The target is a DUF1476 domain-containing protein from an unclassified Rhizobium.

Target sequence: MPPHTAALRREPADDVDNDNIRARRNALMAHWAAERLALSAWEIAAYAEMLHAVDHEEPGDADVLRQLKADFAERGVAIDERELESALRTCHKQALRETWCTD

Starting minibinder sequence: QEELSDDEELEEMILKILRKFIKKIKKIIKKSGENSIEKVMKYLKKFLEEEMKEFEKIVENEEDKKKIKSVMKFLMRLFKRYVKLYFERKKEQ

Predicted structure:
């Protein structure tokens, strides 16, 4: 047996950490969007769950951005897709800081 | 304290219903063809109404019942859009 042909294997903890980061990012994004959509406190919690549920449909962020764009359009709130992408990126950076800045 | 605030308990209950609803939506839309958006929304409305009836047996406060109904209307609008987007994406693929 060749003992050292190591399969590059990702730790299960890395997958859990990534999902937790994306869940936090989606919650932050829901709060960002809620201010602009004038959502109530109750609606924000539901919206965060919806965004995270949508996030599991495809790799990447396309589903989340598509949902946000449609929701802004339904409310008649003008939004540039680049602004949505920038906000999502900022929320992702903040989620990373929160995950890695704690002891 | 041993007791969550009334708002926190209500939020947790709403989130439990929401999670059941999401699972149901995903299951139904995977089974449905594109011609079924209206049928999917009719089933989802019926499902939500049944969950509301069960929830109203537990919730005694009329103000809390009004809050729940408001959130459920919001959820129905969101999920209608989600279902439409899902079927539009399926057509492109």
């Amino acid at each position: 047996m060749p003992p050292h042909t190591a399969a590059l294997r990702r730790e299960p903890a890395d997958d859990v950490d990534n999902d937790n980061i994306r869940a936090r990012r989606n919650a932050l994004m829901a709060h960002w969007a809620a201010e602009r959509l004038a959502l109530s406190a109750w609606e924000i919690a539901a919206y965060a769950e919806m965004l995270h549920a949508v996030d599991h449909e495809e790799p990447g962020d396309a589903d989340v951005l598509r949902q946000l764009k449609a929701d802004f359009a339904e409310r008649g709130v003008a939004i540039d897709e680049r602004e949505l992408e920038s906000a999502l990126r900022t929320c992702h950076k903040q989620a990373l800081r929160e995950t890695w800045c704690t002891d | 304290q041993e007791e969550l605030s009334d708002d926190e308990e209500l939020e947790e209950m709403i989130l439990k219903i929401l999670r059941k609803f999401i699972k149901k939506i995903k299951k139904i839309i995977k089974k449905s063809g594109e011609n079924s958006i209206e049928k999917v929304m009719k089933y989802l409305k019926k499902f939500l109404e049944e969950e509301m009836k069960e929830f109203e047996k537990i919730v005694e406060n009329e103000e809390d019942k009004k809050k729940i109904k408001s959130v459920m209307k919001f959820l129905m609008r969101l999920f209608k859009r989600y279902v439409k987007l899902y079927f539009e994406r399926k057509k492109e693929q």

All structures and outcomes described here are computed, and none rests on a measurement.

The first step, swapping in L15I/F74I, is predicted to leave the design a weaker binder. In the starting design, L15 on helix 1 rests against target A45 and E49, while F74 on helix 3 covers target L39, E43 and Y47. The variant cannot be placed reliably on the target. Isoleucine branches close to the backbone and may fit these surfaces poorly, but the effects of the two substitutions cannot be separated. The starting sequence remains the working design.

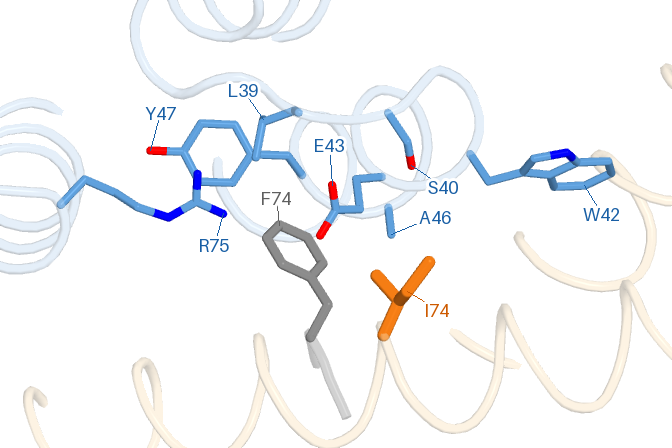
Binder substitution F74I, with the old side chain in gray, the new one in orange and target residues, including L39, E43 and Y47, in blue. Each close-up shows one of several predicted models, with close polar atoms joined by dashes; the text goes by what most predictions agree on, which may be fewer bonds.

Y82R, when placed in the working design, shifts predicted binding unfavorably and is not kept. The tyrosine, on helix 3, lays its ring against target M50 and V54 and hydrogen bonds to target E57. Arginine could in principle pair with that glutamate, but no dependable bound arrangement emerges, suggesting that a flexible, charged side chain is a poor replacement for the ring on this nonpolar patch.

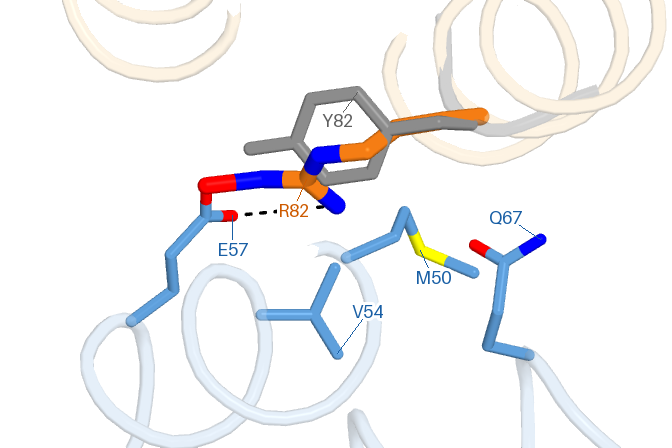
Binder substitution Y82R beside target M50, V54, E57 and Q67.

The R81F form of the binder is expected to grip the target less tightly. R81, on helix 3, lies against target A70 and E74 and forms salt bridges with D71 and E74. The variant's position on the target is uncertain, but phenylalanine cannot pair with carboxylates, which plausibly accounts for the loss. The arginine stays.

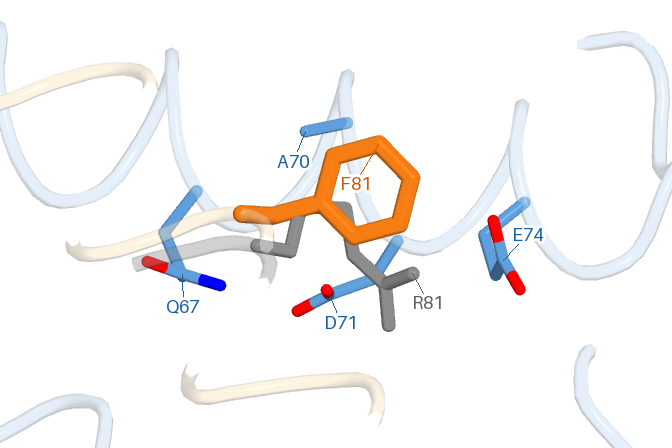
Binder substitution R81F with target Q67, A70, D71 and E74.

On the next prediction, L18F would make binding little different. Leucine at this helix 1 position touches target A46 and E49, whereas phenylalanine touches E49 and M50. The larger side chain seems to trade one contact for another, and the working design is left unchanged.

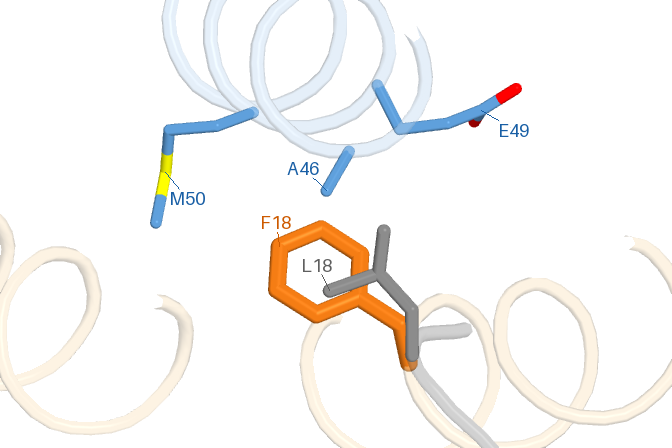
Binder substitution L18F facing target A46, E49 and M50.

The D7E variant, modelled in complex with the target, is seemingly about as good a binder. D7, near the start of helix 1, sits against target W42, and the longer glutamate only grazes it. Since loosening the contact has little effect, it probably contributes little. D7 is retained.

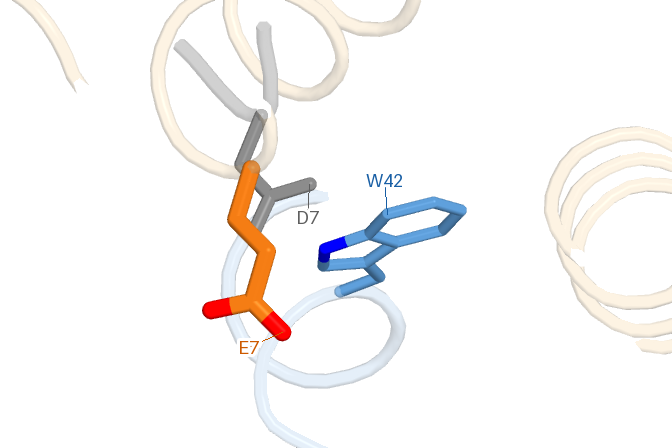
Binder substitution D7E near target W42.

With I14L/L18F, predicted affinity for the target increases, and the pair enters the working design. On helix 1, L14 meets target W42 as isoleucine did, while F18 now spans target A46, E49 and M50. Binder R19 also gains packing against target E49, and binder I68 against W42. Because L18F alone is neutral, the gain appears to need I14L, perhaps because the altered branching lets the helix settle more closely. Whether I14L would suffice alone is untested.

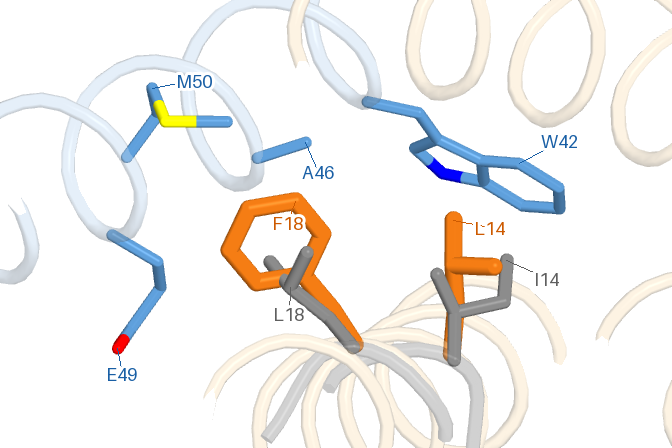
Binder substitutions I14L/L18F with target W42, A46, E49 and M50.

Introducing Y82R/R89K is predicted to leave the design a far weaker binder, and the pair is set aside. In the working design, Y82 covers target M50 and V54. Further along helix 3, R89 leans on target E58 and forms salt bridges with E58 and D63, close to the like charge of target R66. The variant has no trustworthy placement. Lysine preserves the charge, so suspicion falls on Y82R, although this step does not isolate it.

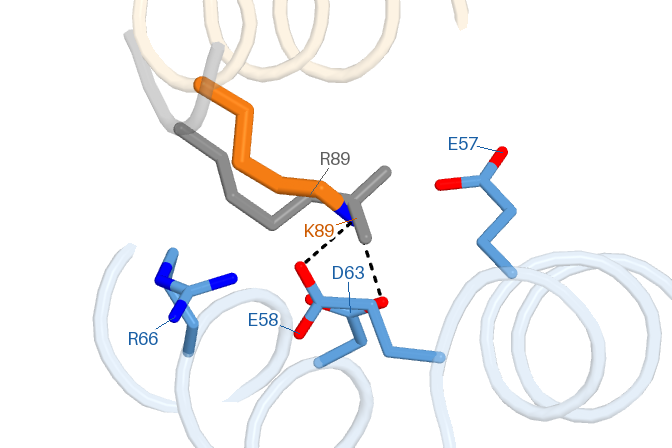
Binder substitution R89K among target E57, E58, D63 and R66.

Y82R alone, placed in the same working design, shifts computed binding very unfavorably and is discarded. Again the complex is poorly defined, so this substitution is enough to produce a loss like the preceding one. Here Y82 contacts target M50 and V54 without the hydrogen bond to E57, which suggests that the tyrosine's value lies largely in its packing.

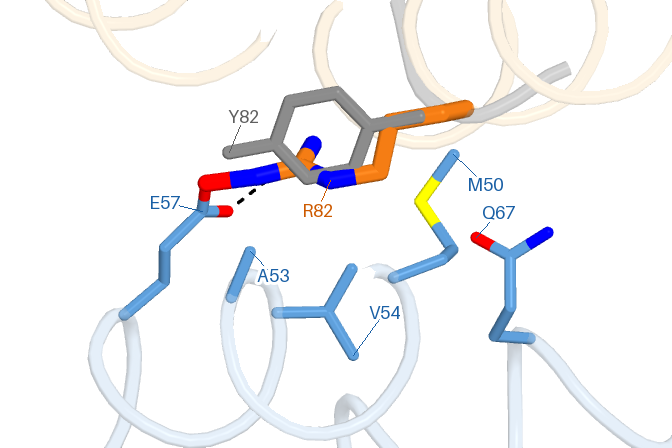
Binder substitution Y82R with target M50, A53, V54 and E57.

The L10A/R89K form is predicted to grip the target more tightly and becomes the working design. A10, on helix 1, still touches target W42 despite its smaller size, and K89 reproduces the arginine's contacts with target E58 and D63, remaining near R66. Elsewhere, F55 on binder helix 2 reaches W42, while binder K26 loses its packing against target A53. Trimming the leucine may let the binder close differently around the tryptophan, but neither substitution can be credited alone.

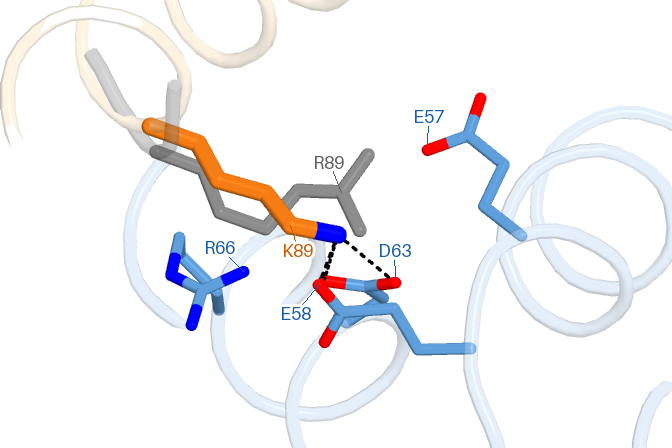
Binder substitution R89K beside target E58, D63 and R66.

According to the prediction, K67M would make binding much weaker. K67, on helix 3, lies against target W42, and with methionine the binder finds no convincing position on the target. Lysine can offer an aromatic ring both a hydrocarbon chain and a positive charge, but only packing is seen here, and methionine should also be able to pack. The contacts therefore leave the size of the loss unexplained. K67 is kept.

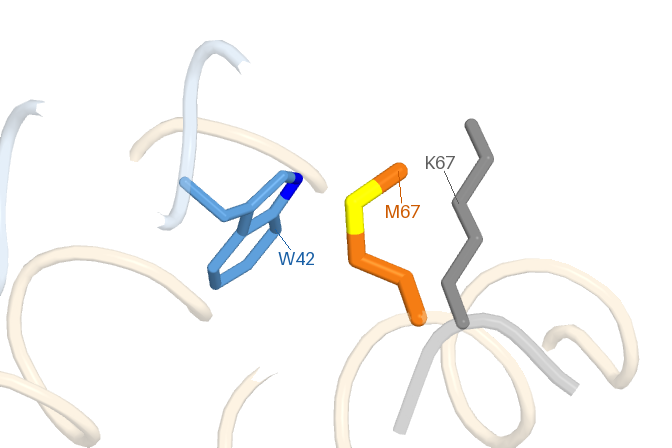
Binder substitution K67M next to target W42.

The Y82R variant of the current working design, modelled with the target, is seemingly a far weaker binder and is dropped. Y82 here rests on target M50, V54 and E57 and hydrogen bonds to E57, whereas arginine once more yields no reliable complex. The recurrence across backgrounds suggests that a nearby acid does not make this largely nonpolar site suitable for a charge.

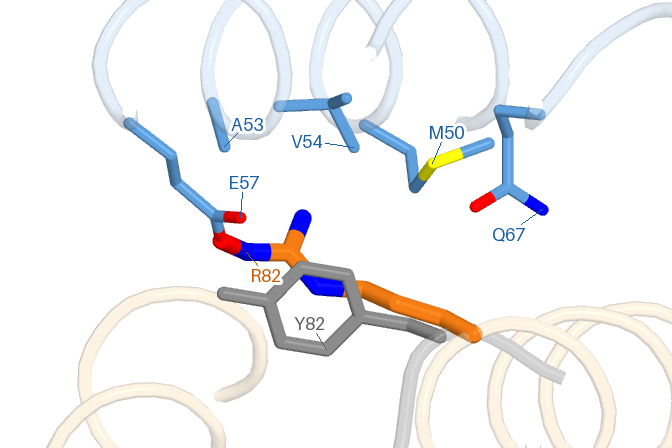
Binder substitution Y82R facing target M50, V54, E57 and Q67.

The Y86R variant's predicted affinity decreases sharply. Y86, on helix 3, has no persistent contact with the target, while arginine reaches target E57 and forms a salt bridge. However, binder F55 loses target W42, and binder L85 loses target Q67. The new ion pair may come at the expense of packing elsewhere, or the tyrosine may support the binder's own fold. The working design keeps Y86.

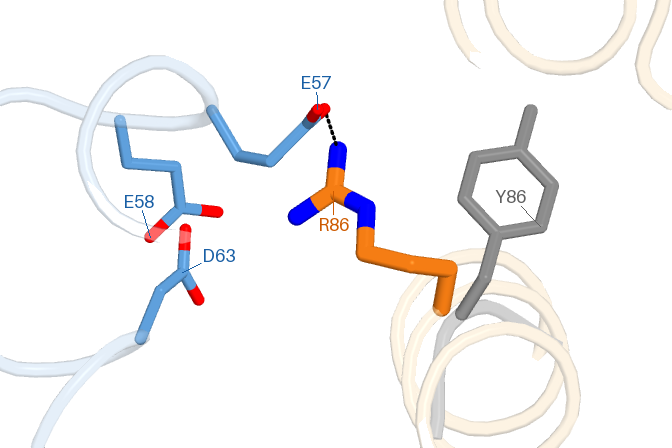
Binder substitution Y86R with target E57, E58 and D63.

Swapping in D64M/K67E is expected to give a weaker binder, and neither substitution is carried forward. Both helix 3 positions touch target W42 before and after the change. Binder F18 picks up target A46, but binder F55 loses W42. A disturbed fit around the tryptophan is a possible cause, though it cannot be assigned to either substitution.

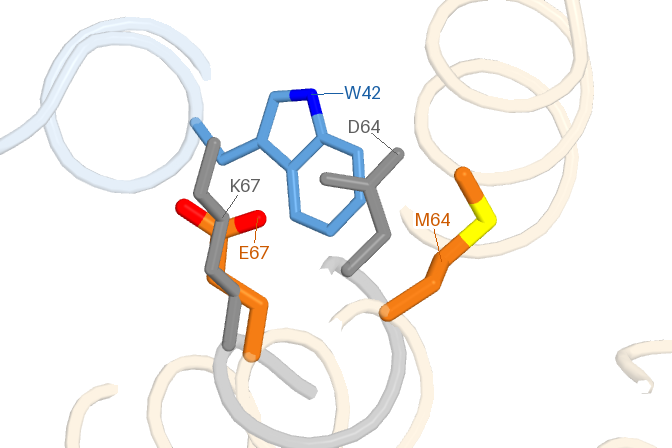
Binder substitutions D64M/K67E around target W42.

R77H, when placed in the working design, shifts modelled binding very unfavorably and is not adopted. R77, on helix 3, forms a salt bridge with target E74, and the histidine variant cannot be positioned with any certainty. Histidine is shorter and mostly uncharged, so it is unlikely to preserve that bridge, but this step does not establish the bridge's loss as the cause.

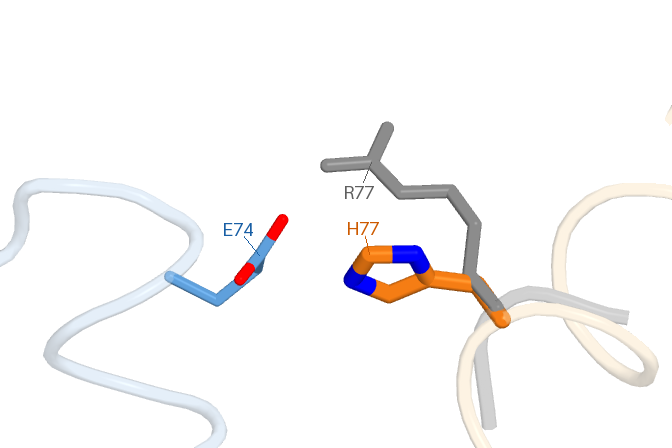
Binder substitution R77H opposite target E74.

The R77G form is computed to grip the target more tightly, and it becomes the working design. Glycine gives up the salt bridge with target E74 and makes no lasting contact in its place. The bridge is thus dispensable, and its loss alone cannot explain the histidine result. Histidine may fit badly where glycine leaves room, but the contacts do not account for the gain, particularly as glycine usually destabilizes a helix.

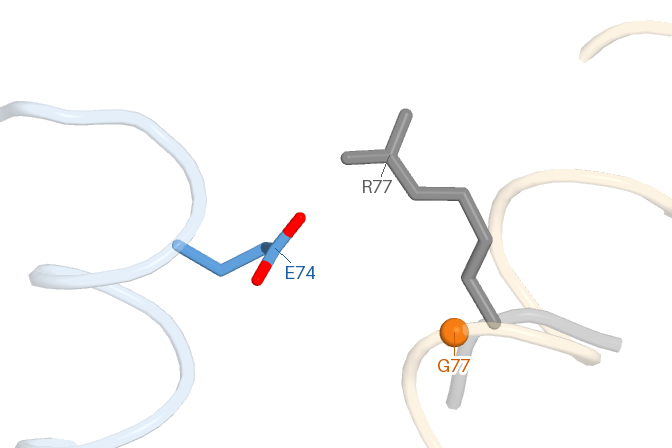
Binder substitution R77G opposite target E74.

In the next step, L15F would make predicted binding much weaker. Phenylalanine meets the same target residues as leucine, A45 and E49, and binder F18 gains target A46, so no lost contact explains the result. The ring may be too bulky where helix 1 passes over a small alanine. A preference for leucine's shape would also fit the L15I/F74I result, and L15 stays.

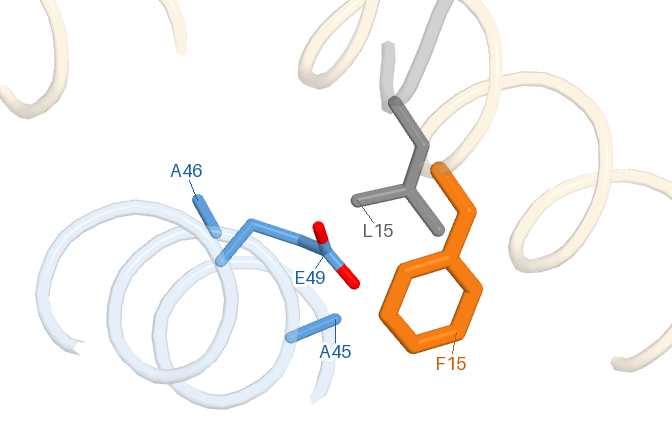
Binder substitution L15F against target A45, A46 and E49.

The K24I variant, modelled in complex with the target, is seemingly a stronger binder and is carried forward. Neither residue at this helix 1 position holds a contact with the target. Binder A10 and K67 cease to touch target W42, and binder S70 loses a hydrogen bond to target E43. These changes do not explain an improvement, which may arise indirectly through the packing of the binder's own helices.

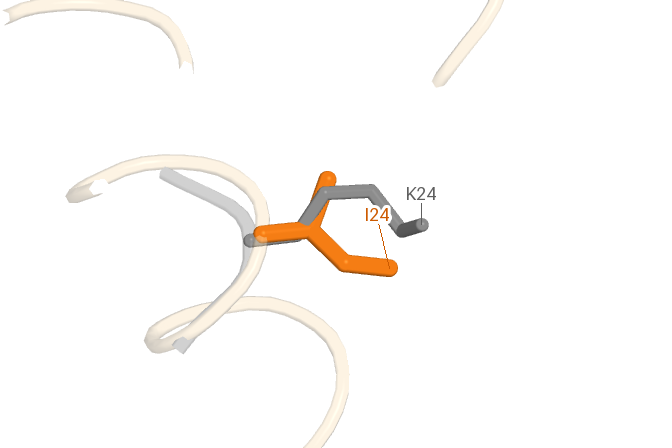
Binder substitution K24I, with no target residue near enough to be drawn.

The best design overall carries L10A/I14L/L18F/K24I/R77G/R89K. It is predicted to bind far better than the starting design, through a confidently modelled interface.

Final sequence: QEELSDDEEAEEMLLKIFRKFIKIIKKIIKKSGENSIEKVMKYLKKFLEEEMKEFEKIVENEEDKKKIKSVMKFLMGLFKRYVKLYFEKKKEQ

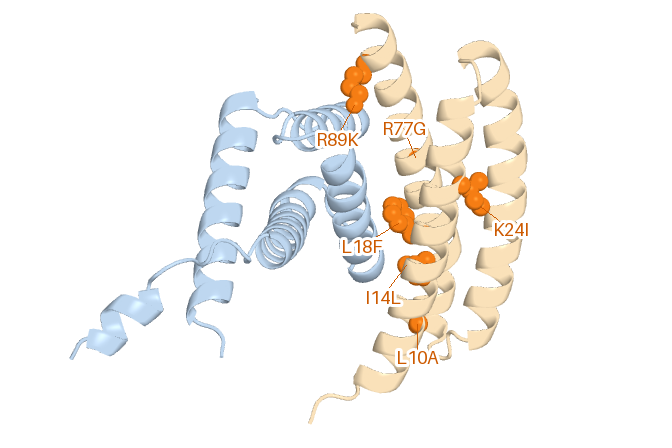
The whole final complex, with the target in pale blue, the binder in pale orange and side chains that differ from the start as orange spheres.

The predictions favor a binder that covers the target's helical surface with nonpolar side chains, mainly from helices 1 and 3. Target W42 is surrounded by binder L14, F55, V59, D64 and V71. Binder L15 supplies a medium-sized aliphatic side chain over target A45 and E49, and binder F74 an aromatic ring over target L39, E43 and Y47. Binder F18, I22, L78 and Y82 converge on target M50. The best supported of these is Y82, whose ring also covers target V54 while its hydroxyl can reach E57. L14 and F18 are favored as a pair, as are A10 and K89, whereas several other positions are known only from their modelled contacts.

Around this core, the predictions favor positive side chains facing the target's acids: binder R19 with target E49, K26 with E57, R81 with D71, and K89 with E58 and D63. A salt bridge is not beneficial in itself, however, since Y86R adds one and fares far worse, while R77G removes one and fares better. Together with K24I, the latter shows that favored residues need not touch the target.

The substitutions to avoid, on these predictions, are arginine at binder positions 82 and 86, phenylalanine at 15 and 81, methionine at 67 and histidine at 77, along with the pairs L15I/F74I and D64M/K67E.